# Recognition of a Bacterial Orphan Protein by a Helical Minibinder

The target is an orphan protein from bacteria, and the chain shown may be a single domain of it.

Target sequence: MRGLLSLLLLVCCCGQLAAHEMKTALSKVLFNSRTGNIEVMHRFYVHDAEHGVKQLFDKNADLLNKQQTQQLFNQYVAEHFRISSLSGDAIPLTLLGGQLDGRFYWVYQEAPIVPELQGLTIQHSSLQQLWPAQVNTVNIEGRGEIRTLSFDNKTTSLQLSFQP

The site lies mostly on β-strands. There the target's Leu30, Met41, Leu96, Trp106 and Tyr108 offer nonpolar surface, along with Gly97 and Gly98, while Lys28, Glu39, Gln99, Asp101 and Glu110 supply polar and charged groups. A loop contributes Arg34 and Thr35.

The starting design is an 87-residue minibinder: MTLEEALEALRENSDGNPFDSSQLDDLEDALKALRKKKRSAAGSEEEKEAISKGFSMVRMKMRFAASSGYSNEEKVDYFEKAVDELL

A model of the two together, with the target as the first chain:
């Protein structure tokens, strides 16, 4: 109820600004045999990341000029993105940091490739607590065909199985 | 090949054709060589680890851009920005 109604209200309110009000993030999970790591990259709009820190942590947030704002957002994303095996064993990700790039802000994580991993359970709820319209898209690569998962406010966890 | 030379080679071939895998490998090899040089000059294991994390971030940014729907010119601009952060 709240999610659908909130989405409709956001779309209506954004008639003049629809493109930047879609509240989206794009992530890649790459199984990289060259490095031996699962490599995770998240792309957020600077505006959304900064507004998120302002609302959640620090009203004086300034993503462009304050390292503390960047660190808060990096940690926030690390707490709201999780991967585990299909049996529920967590795969701990190391937060490498984040980076400004024009209108985008990137957050990077990695972990060693888990032997004999048969699939993933993924959670990606970043910014959804603030904006029900937030859609987090995750591309999974390096284990066969590229797979895409989409997380909206009704989707807390999704699974995919790898082909042997 | 130096990192700057690898970036120039990619820009000279930004005519709309997909980048050759060997050109992307050259760029990554140049990054690996620079990382090795910076690590060897580091004074502590903590500094060495910080250098490696920074290079991992840059490599990941480049791989994301390389597989994106960006034009070749946009990809090279992105690679150059990522490299500047190592300087």
């Amino acid at each position: 109820m709240r999610g659908l109604l909130s989405l409709l209200l956001l779309v209506c309110c954004c008639g003049q600004l629809a493109a930047h009000e879609m509240k989206t993030a794009l992530s890649k999970v790459l199984f990289n045999s060259r490095t031996g790591n699962i490599e995770v990259m998240h792309r957020f709009y600077v505006h959304d990341a900064e507004h998120g820190v302002k609302q959640l942590f620090d009203k004086n947030a300034d993503l462009l000029n304050k390292q503390q704002t960047q660190q808060l957002f990096n940690q926030y994303v690390a707490e709201h993105f999780r991967i585990s095996s299909l049996s529920g064993d967590a795969i701990p990700l190391t937060l490498l940091g984040g980076q400004l790039d024009g209108r985008f802000y990137w957050v990077y994580q990695e972990a060693p490739i888990v032997p004999e991993l048969q699939g993933l359970t993924i959670q990606h709820s970043s910014l959804q607590q603030l904006w029900p319209a937030q859609v987090n898209t995750v591309n999974i690569e390096g284990r066969g065909e590229i797979r895409t998962l989409s997380f909206d406010n009704k989707t807390t966890s999704l699974q995919l199985s790898f082909q042997p | 090949m130096t990192l700057e030379e690898a970036l120039e080679a990619l820009r000279e071939n930004s005519d709309g054709n997909p980048f050759d895998s060997s050109q992307l490998d050259d760029l990554e090899d140049a990054l690996k060589a620079l990382r090795k040089k910076k690590r060897s000059a580091a004074g502590s294991e903590e500094e060495k680890e910080a250098i490696s994390k920074g290079f991992s971030m840059v490599r990941m940014k480049m791989r994301f851009a390389a597989s994106s729907g960006y034009s070749n010119e946009e990809k090279v601009d992105y690679f150059e920005k990522a490299v500047d952060e190592l300087l």

Its third helix lies against the strands, its second reaches the target's Arg34, and its fourth meets the target's Gln99. All structures and binding effects described here are computed, not measured. Each mutant is built on, and compared with, the best design so far, called the current lead.

## 1. Valine 83 to alanine

Once valine 83 is changed to alanine, the binder is predicted to bind about as tightly as before. Neither side chain makes a steady target contact from this position in helix 4. Elsewhere, binder Lys61 leaves the target's Tyr108, and binder Arg63 no longer sits near the like-charged Arg34, with little net effect. The starting design remains the current lead.

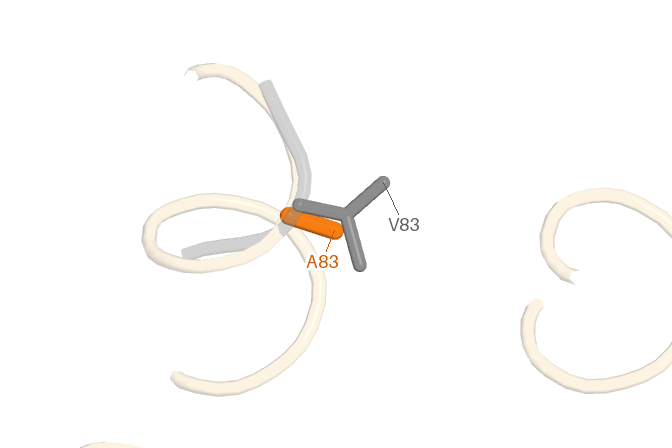
Valine 83 to alanine, with the old binder laid onto the new pose and no target residue close enough to draw; in close-ups, old side chains are gray, new ones orange and target residues blue. Here and below, any dashes link polar atoms that lie close in one sampled model; the discussion ignores those that don't recur across predictions.

## 2. Glutamate 28 to tryptophan, tyrosine 78 to leucine, lysine 81 to tyrosine

Swapped into the current lead, these replacements impair predicted binding. Glu28, in helix 2, forms a salt bridge with the target's Arg34 that tryptophan cannot reproduce. In helix 4, Tyr78 only grazes the target's Asp101, and Lys81 has no steady contact. The mutant cannot be placed reliably on the target, so the lost charge is a plausible but unproven cause. None of the replacements is kept.

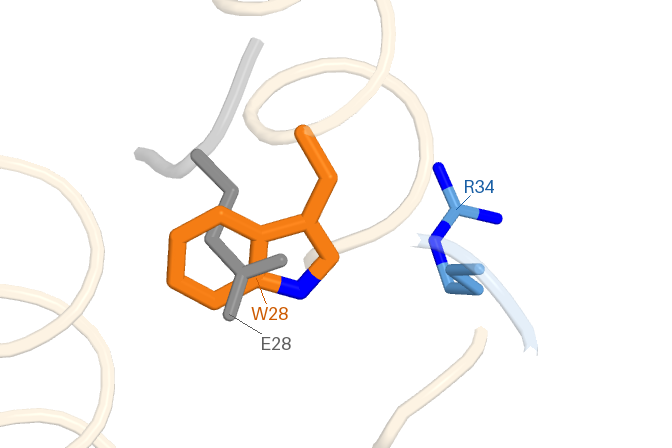
Glutamate 28 to tryptophan, with target Arg34.

## 3. Arginine 59 to histidine

With arginine 59 changed to histidine, the binder's predicted hold on the target is about the same. Arg59, in helix 3, rests against the target's Thr35 and pairs with Glu39. Histidine is shorter and mostly neutral, but the mutant's pose is too uncertain to show how it is accommodated. Arginine stays.

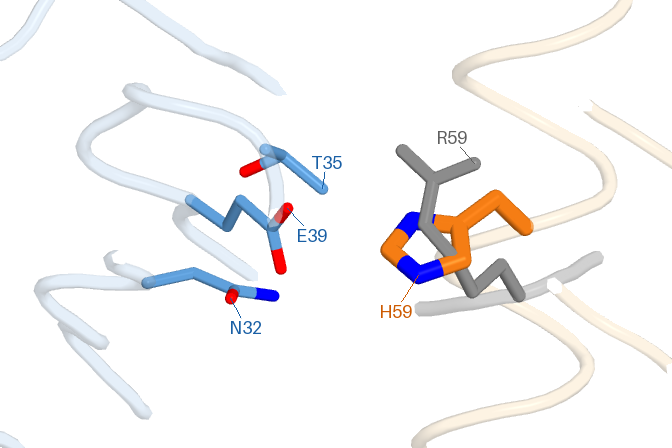
Arginine 59 to histidine, with target Asn32, Thr35 and Glu39.

## 4. Methionine 60 to arginine

Replacing methionine 60 with arginine lowers the predicted affinity. From helix 3, Met60 nestles among the target's Glu39, Met41, Leu96, Tyr108 and Glu110. The glutamates might seem to invite a positive charge, but much of this patch is nonpolar, and burying arginine there is probably costly. No dependable pose emerges, and methionine is retained.

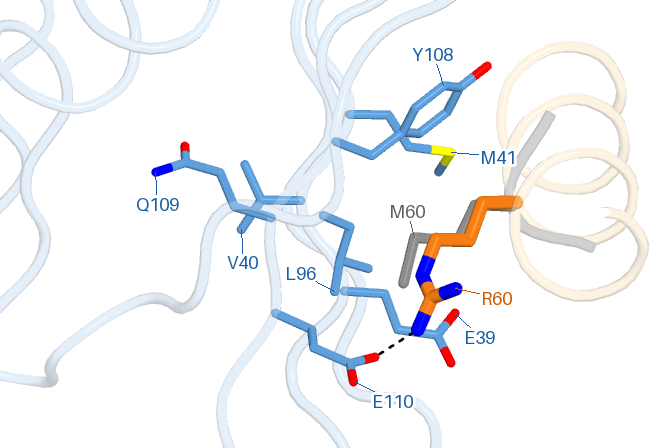
Methionine 60 to arginine, with target residues including Glu39, Met41, Leu96, Tyr108 and Glu110.

## 5. Aspartate 25 to tyrosine, serine 67 to threonine, glutamate 85 to arginine

Once these replacements are introduced, the design is predicted to be a much tighter binder. In helix 2, Tyr25 trades the aspartate's salt bridge for packing against the target's Arg34, whose flat guanidinium group suits an aromatic neighbor. In helix 3, Thr67 hydrogen-bonds to the target's Lys28, which serine only brushed. In helix 4, Arg85 preserves the hydrogen bond to the target's Gln99 and also lies against that residue.

Binder Lys61 shifts from Gln99 to a salt bridge with Asp101, and binder Arg63 settles against Leu30. No single replacement can be credited, and all three pass into the new current lead.

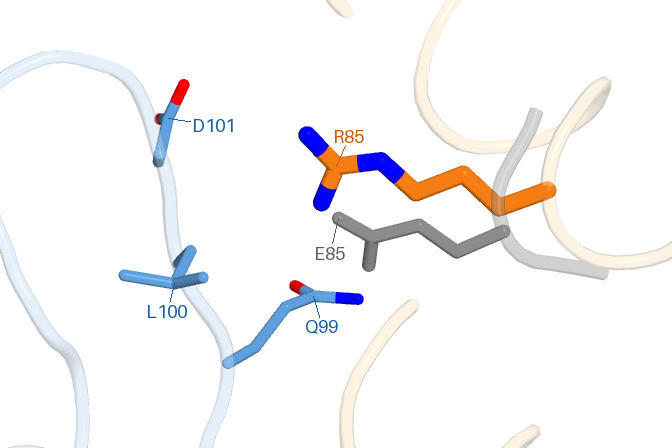
Glutamate 85 to arginine, with target Gln99, Leu100 and Asp101.

## 6. Glutamate 28 to leucine

Placed in the current lead, the change from glutamate 28 to leucine weakens modelled binding. The salt bridge with the target's Arg34 gives way to a glancing contact. Because this replacement is made alone, it suggests that the negative charge matters here. Glutamate is kept.

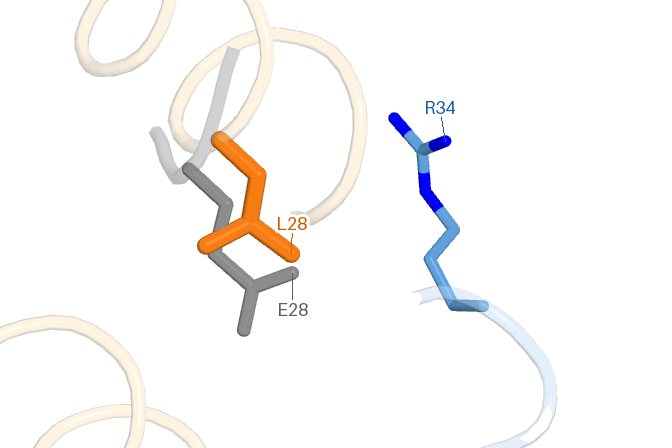
Glutamate 28 to leucine, with target Arg34.

## 7. Methionine 60 to asparagine

In the mutant with methionine 60 changed to asparagine, the predicted hold on the target is far weaker. The model finds no reliable arrangement for the complex. A short, polar amide probably cannot cover the target's Met41, Leu96 and Tyr108 as the flexible, nonpolar methionine does. The current lead stands.

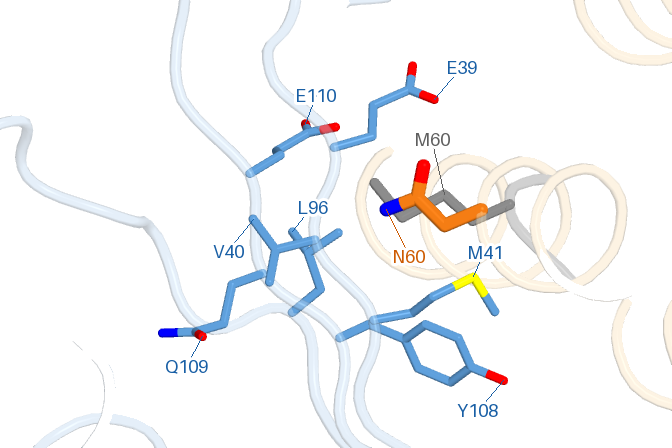
Methionine 60 to asparagine, with target residues including Glu39, Met41, Leu96 and Tyr108.

## 8. Serine 56 to aspartate

Introducing aspartate in place of serine 56 sharply lowers the computed affinity. Ser56, in helix 3, makes only faint contact with the target's Leu96 and Glu110. The mutant's pose is unresolved, but a carboxylate between a hydrophobic residue and another acid would likely suffer both desolvation and repulsion. Serine stays.

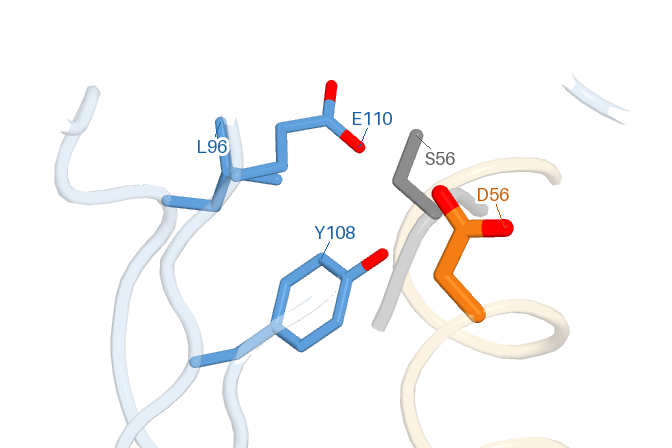
Serine 56 to aspartate, with target Leu96, Tyr108 and Glu110.

## 9. Asparagine 17 to proline, methionine 60 to asparagine, lysine 61 to alanine

With these replacements, the design becomes a far weaker binder in the prediction. Position 17 lies in a loop, with no steady target contact before or after. Asn60 touches the target's Glu39 and hydrogen-bonds to Glu110, but gives up Met41, Leu96 and Tyr108. Ala61 meets Tyr108 while losing lysine's contacts with Asp101 and Trp106.

Elsewhere, the binder's Arg59–Glu39 and Arg85–Gln99 links to the target break, and gains such as a hydrogen bond from binder Tyr70 to Asp101 do not appear to compensate. Asn60 alone causes a large predicted loss and could account for this one. The mutant is set aside.

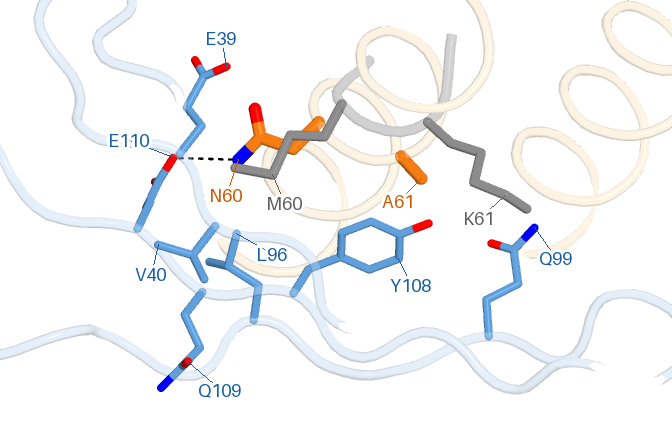
Methionine 60 to asparagine and lysine 61 to alanine, with target residues including Glu39, Gln99, Tyr108 and Glu110.

## 10. Arginine 63 to asparagine

Swapped into the current lead, the change from arginine 63 to asparagine leaves predicted binding much as it was. Arg63, in helix 3, leans on the target's Leu30 but lies near the like-charged Arg34. Asparagine merely skims the target's Lys28, Asn32 and Glu39. Lost packing and relieved repulsion may cancel, and arginine is retained.

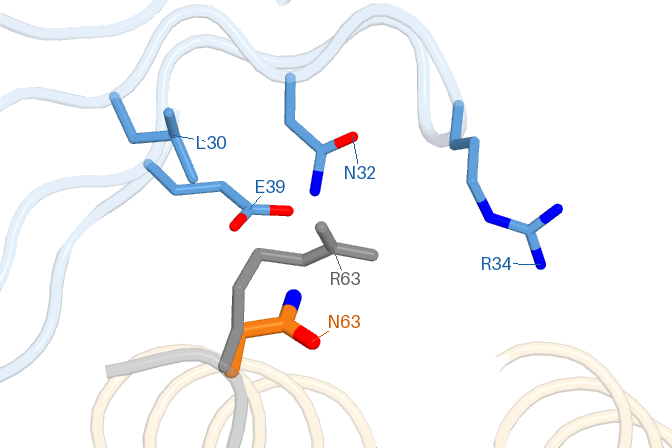
Arginine 63 to asparagine, with target Leu30, Asn32, Arg34 and Glu39.

## 11. Arginine 35 to alanine, methionine 60 to leucine, lysine 61 to glutamine

In this mutant, the binder's modelled hold on the target is weaker. Position 35, in helix 2, has no steady target contact with either residue. Leu60 keeps the target's Glu39 and Tyr108 but loses Met41, Leu96 and Glu110. Gln61 leaves Asp101 and Trp106, hydrogen-bonds to Gln99 and rests against Tyr108.

Binder Ser56 gains contacts with Leu96 and Glu110, and binder Tyr70 with Asp101. Branched leucine may lack methionine's reach, although the combined result cannot establish that. The current lead is unchanged.

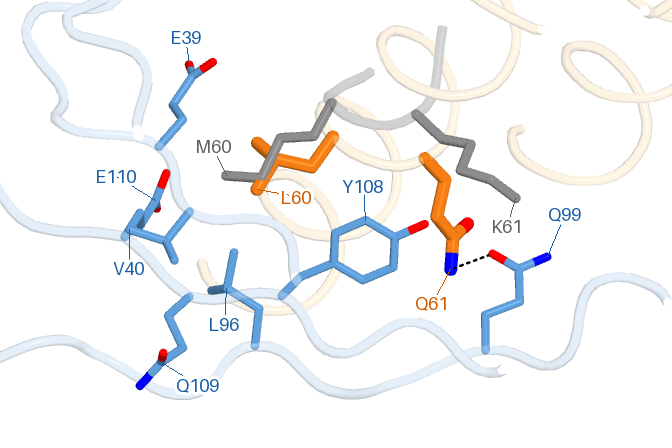
Methionine 60 to leucine and lysine 61 to glutamine, with target residues including Glu39, Leu96, Gln99 and Tyr108.

## 12. Lysine 61 to glutamine

Replacing only lysine 61 with glutamine raises the predicted affinity. This helix 3 position gives up its salt bridge with the target's Asp101 and its contact with Trp106, and lies against Tyr108 instead. A neutral amide may be easier to bury beside that ring than a charged amine. The result also points to Leu60 or Ala35 as the likely liability in the previous mutant. Gln61 joins the current lead.

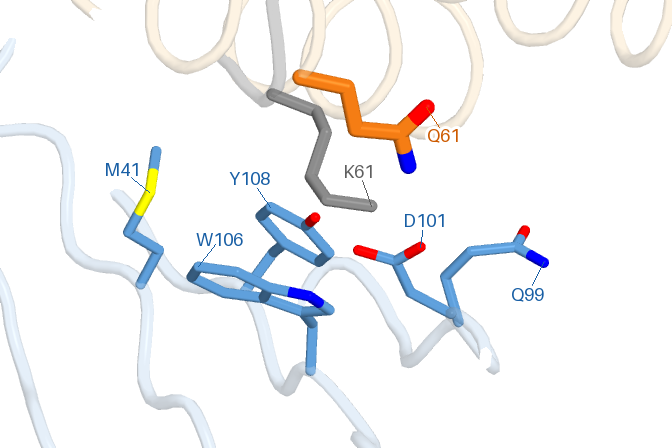
Lysine 61 to glutamine, with target residues including Gln99, Asp101, Trp106 and Tyr108.

## 13. Glutamate 28 to arginine, aspartate 29 to lysine, serine 56 to phenylalanine

Once these replacements are made, binding is expected to be much weaker. Glu28 and Asp29, both in helix 2, form salt bridges with the target's Arg34, and reversing their charges should turn attraction into repulsion. Phenylalanine may also crowd the space beside the target's Leu96 and Glu110. The pose is uncertain and the effects cannot be separated. None is carried forward.

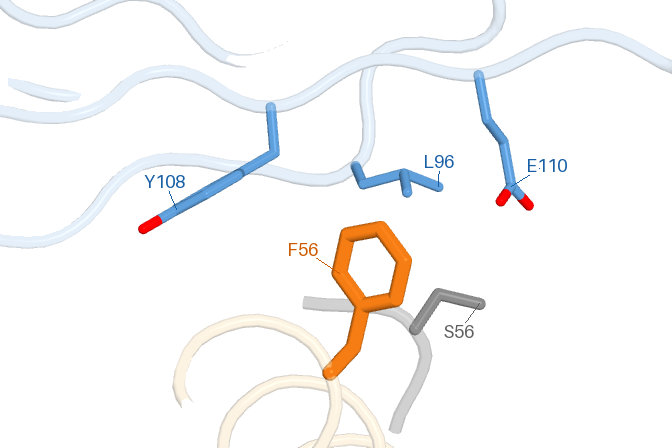
Serine 56 to phenylalanine, with target Leu96, Tyr108 and Glu110.

## 14. Alanine 66 to valine

Built into the current lead, the change from alanine 66 to valine impairs computed binding. Neither residue touches the target steadily, so the contacts offer no explanation. Valine is less favorable in helices than alanine and might unsettle helix 3. Alanine stays.

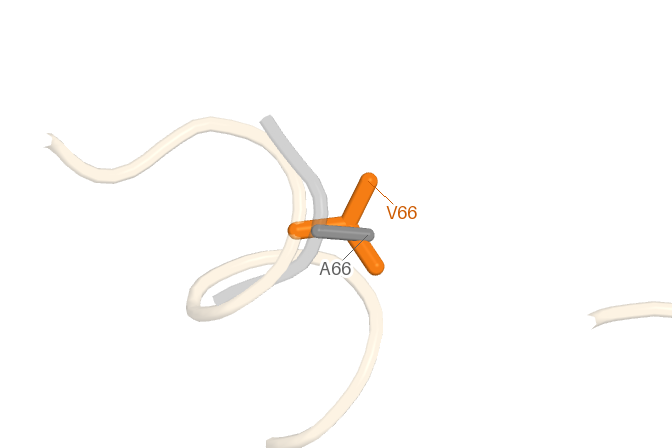
Alanine 66 to valine, with no target residue near enough to draw.

## 15. Arginine 59 to histidine, tyrosine 78 to leucine, arginine 85 to glutamine

In this mutant, the predicted hold on the target is far weaker. His59 loses arginine's salt bridges with the target's Glu39 and Glu110 and only grazes Thr35. Leu78 loses the faint contact with Asp101, and Gln85 trades a hydrogen bond and packing at Gln99 for a light touch. Binder Arg63 again approaches the like-charged Arg34.

His59 alone made little difference in the starting design, so the loss may come from helix 4, from the combination, or from a greater role for Arg59 in the current lead. The mutant is not kept.

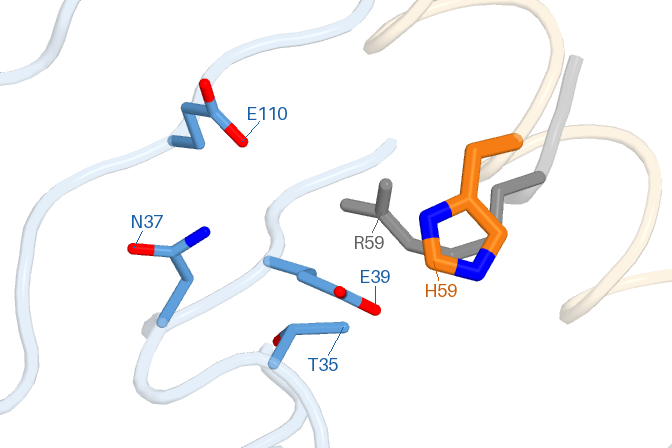
Arginine 59 to histidine, with target Thr35, Asn37, Glu39 and Glu110.

## 16. Phenylalanine 19 to isoleucine

Introducing isoleucine in place of phenylalanine 19 raises the modelled affinity. This loop position has no steady target contact in either form, but binder Met60 now also reaches the target's Val40. A subtle repacking of the binder is possible, though the contacts do not establish a cause. The mutant becomes the current lead.

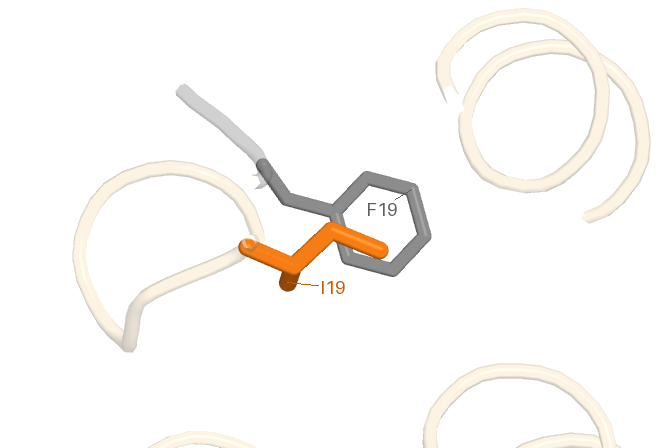
Phenylalanine 19 to isoleucine, with no target residue near enough to draw.

## What the target asks of a binder

The best design carries Ile19, Tyr25, Gln61, Thr67 and Arg85. It is predicted to bind far better than the starting design, and its interface is modelled with confidence.

Final sequence: MTLEEALEALRENSDGNPIDSSQLYDLEDALKALRKKKRSAAGSEEEKEAISKGFSMVRMQMRFAATSGYSNEEKVDYFEKAVDRLL

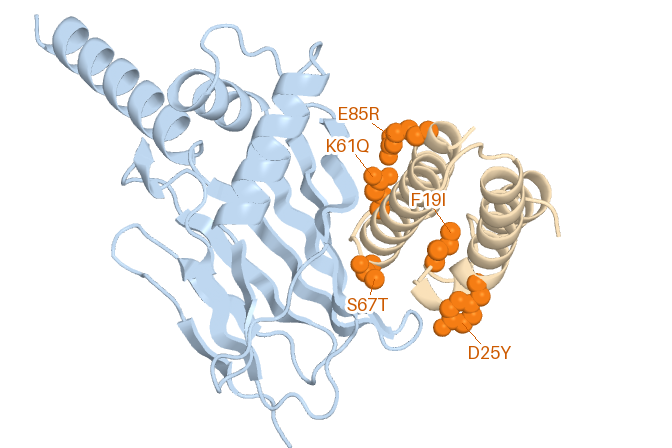
The whole final complex, with the target pale blue, the binder pale orange and the side chains that differ from the start as orange spheres.

The predictions favor a largely nonpolar center on helix 3. Binder Met60 contacts the target's Glu39, Val40, Met41 and Tyr108, and no alternative tried there matches this long, flexible side chain. Met57 covers Leu96, Gly97, Gly98 and Tyr108, while Phe64 meets Met41 and Trp106, although neither is varied. Position 61 favors neutral glutamine over lysine, and in the final model it both hydrogen-bonds to Tyr108 and packs against it.

Around this center, the predictions favor complementary polar groups. The target's Arg34 is met by the acidic Glu28 and Asp29 and the aromatic Tyr25. Binder Arg59 pairs with Glu39 and Glu110, and on helix 4, Tyr78 and Arg85 hydrogen-bond to Asp101 and Gln99, respectively. The separate contributions of most of these are uncertain, and Thr67's hydrogen bond to Lys28 is not among the final contacts. Away from the interface, isoleucine is favored at 19 and alanine at 66.

The predictions argue against charged or short polar residues at 60, loss of the acid at 28, and an acid at 56. With less certainty, they also disfavor leucine at 60, bulk at 56, and positive charges at 28 and 29, facing the target's Arg34.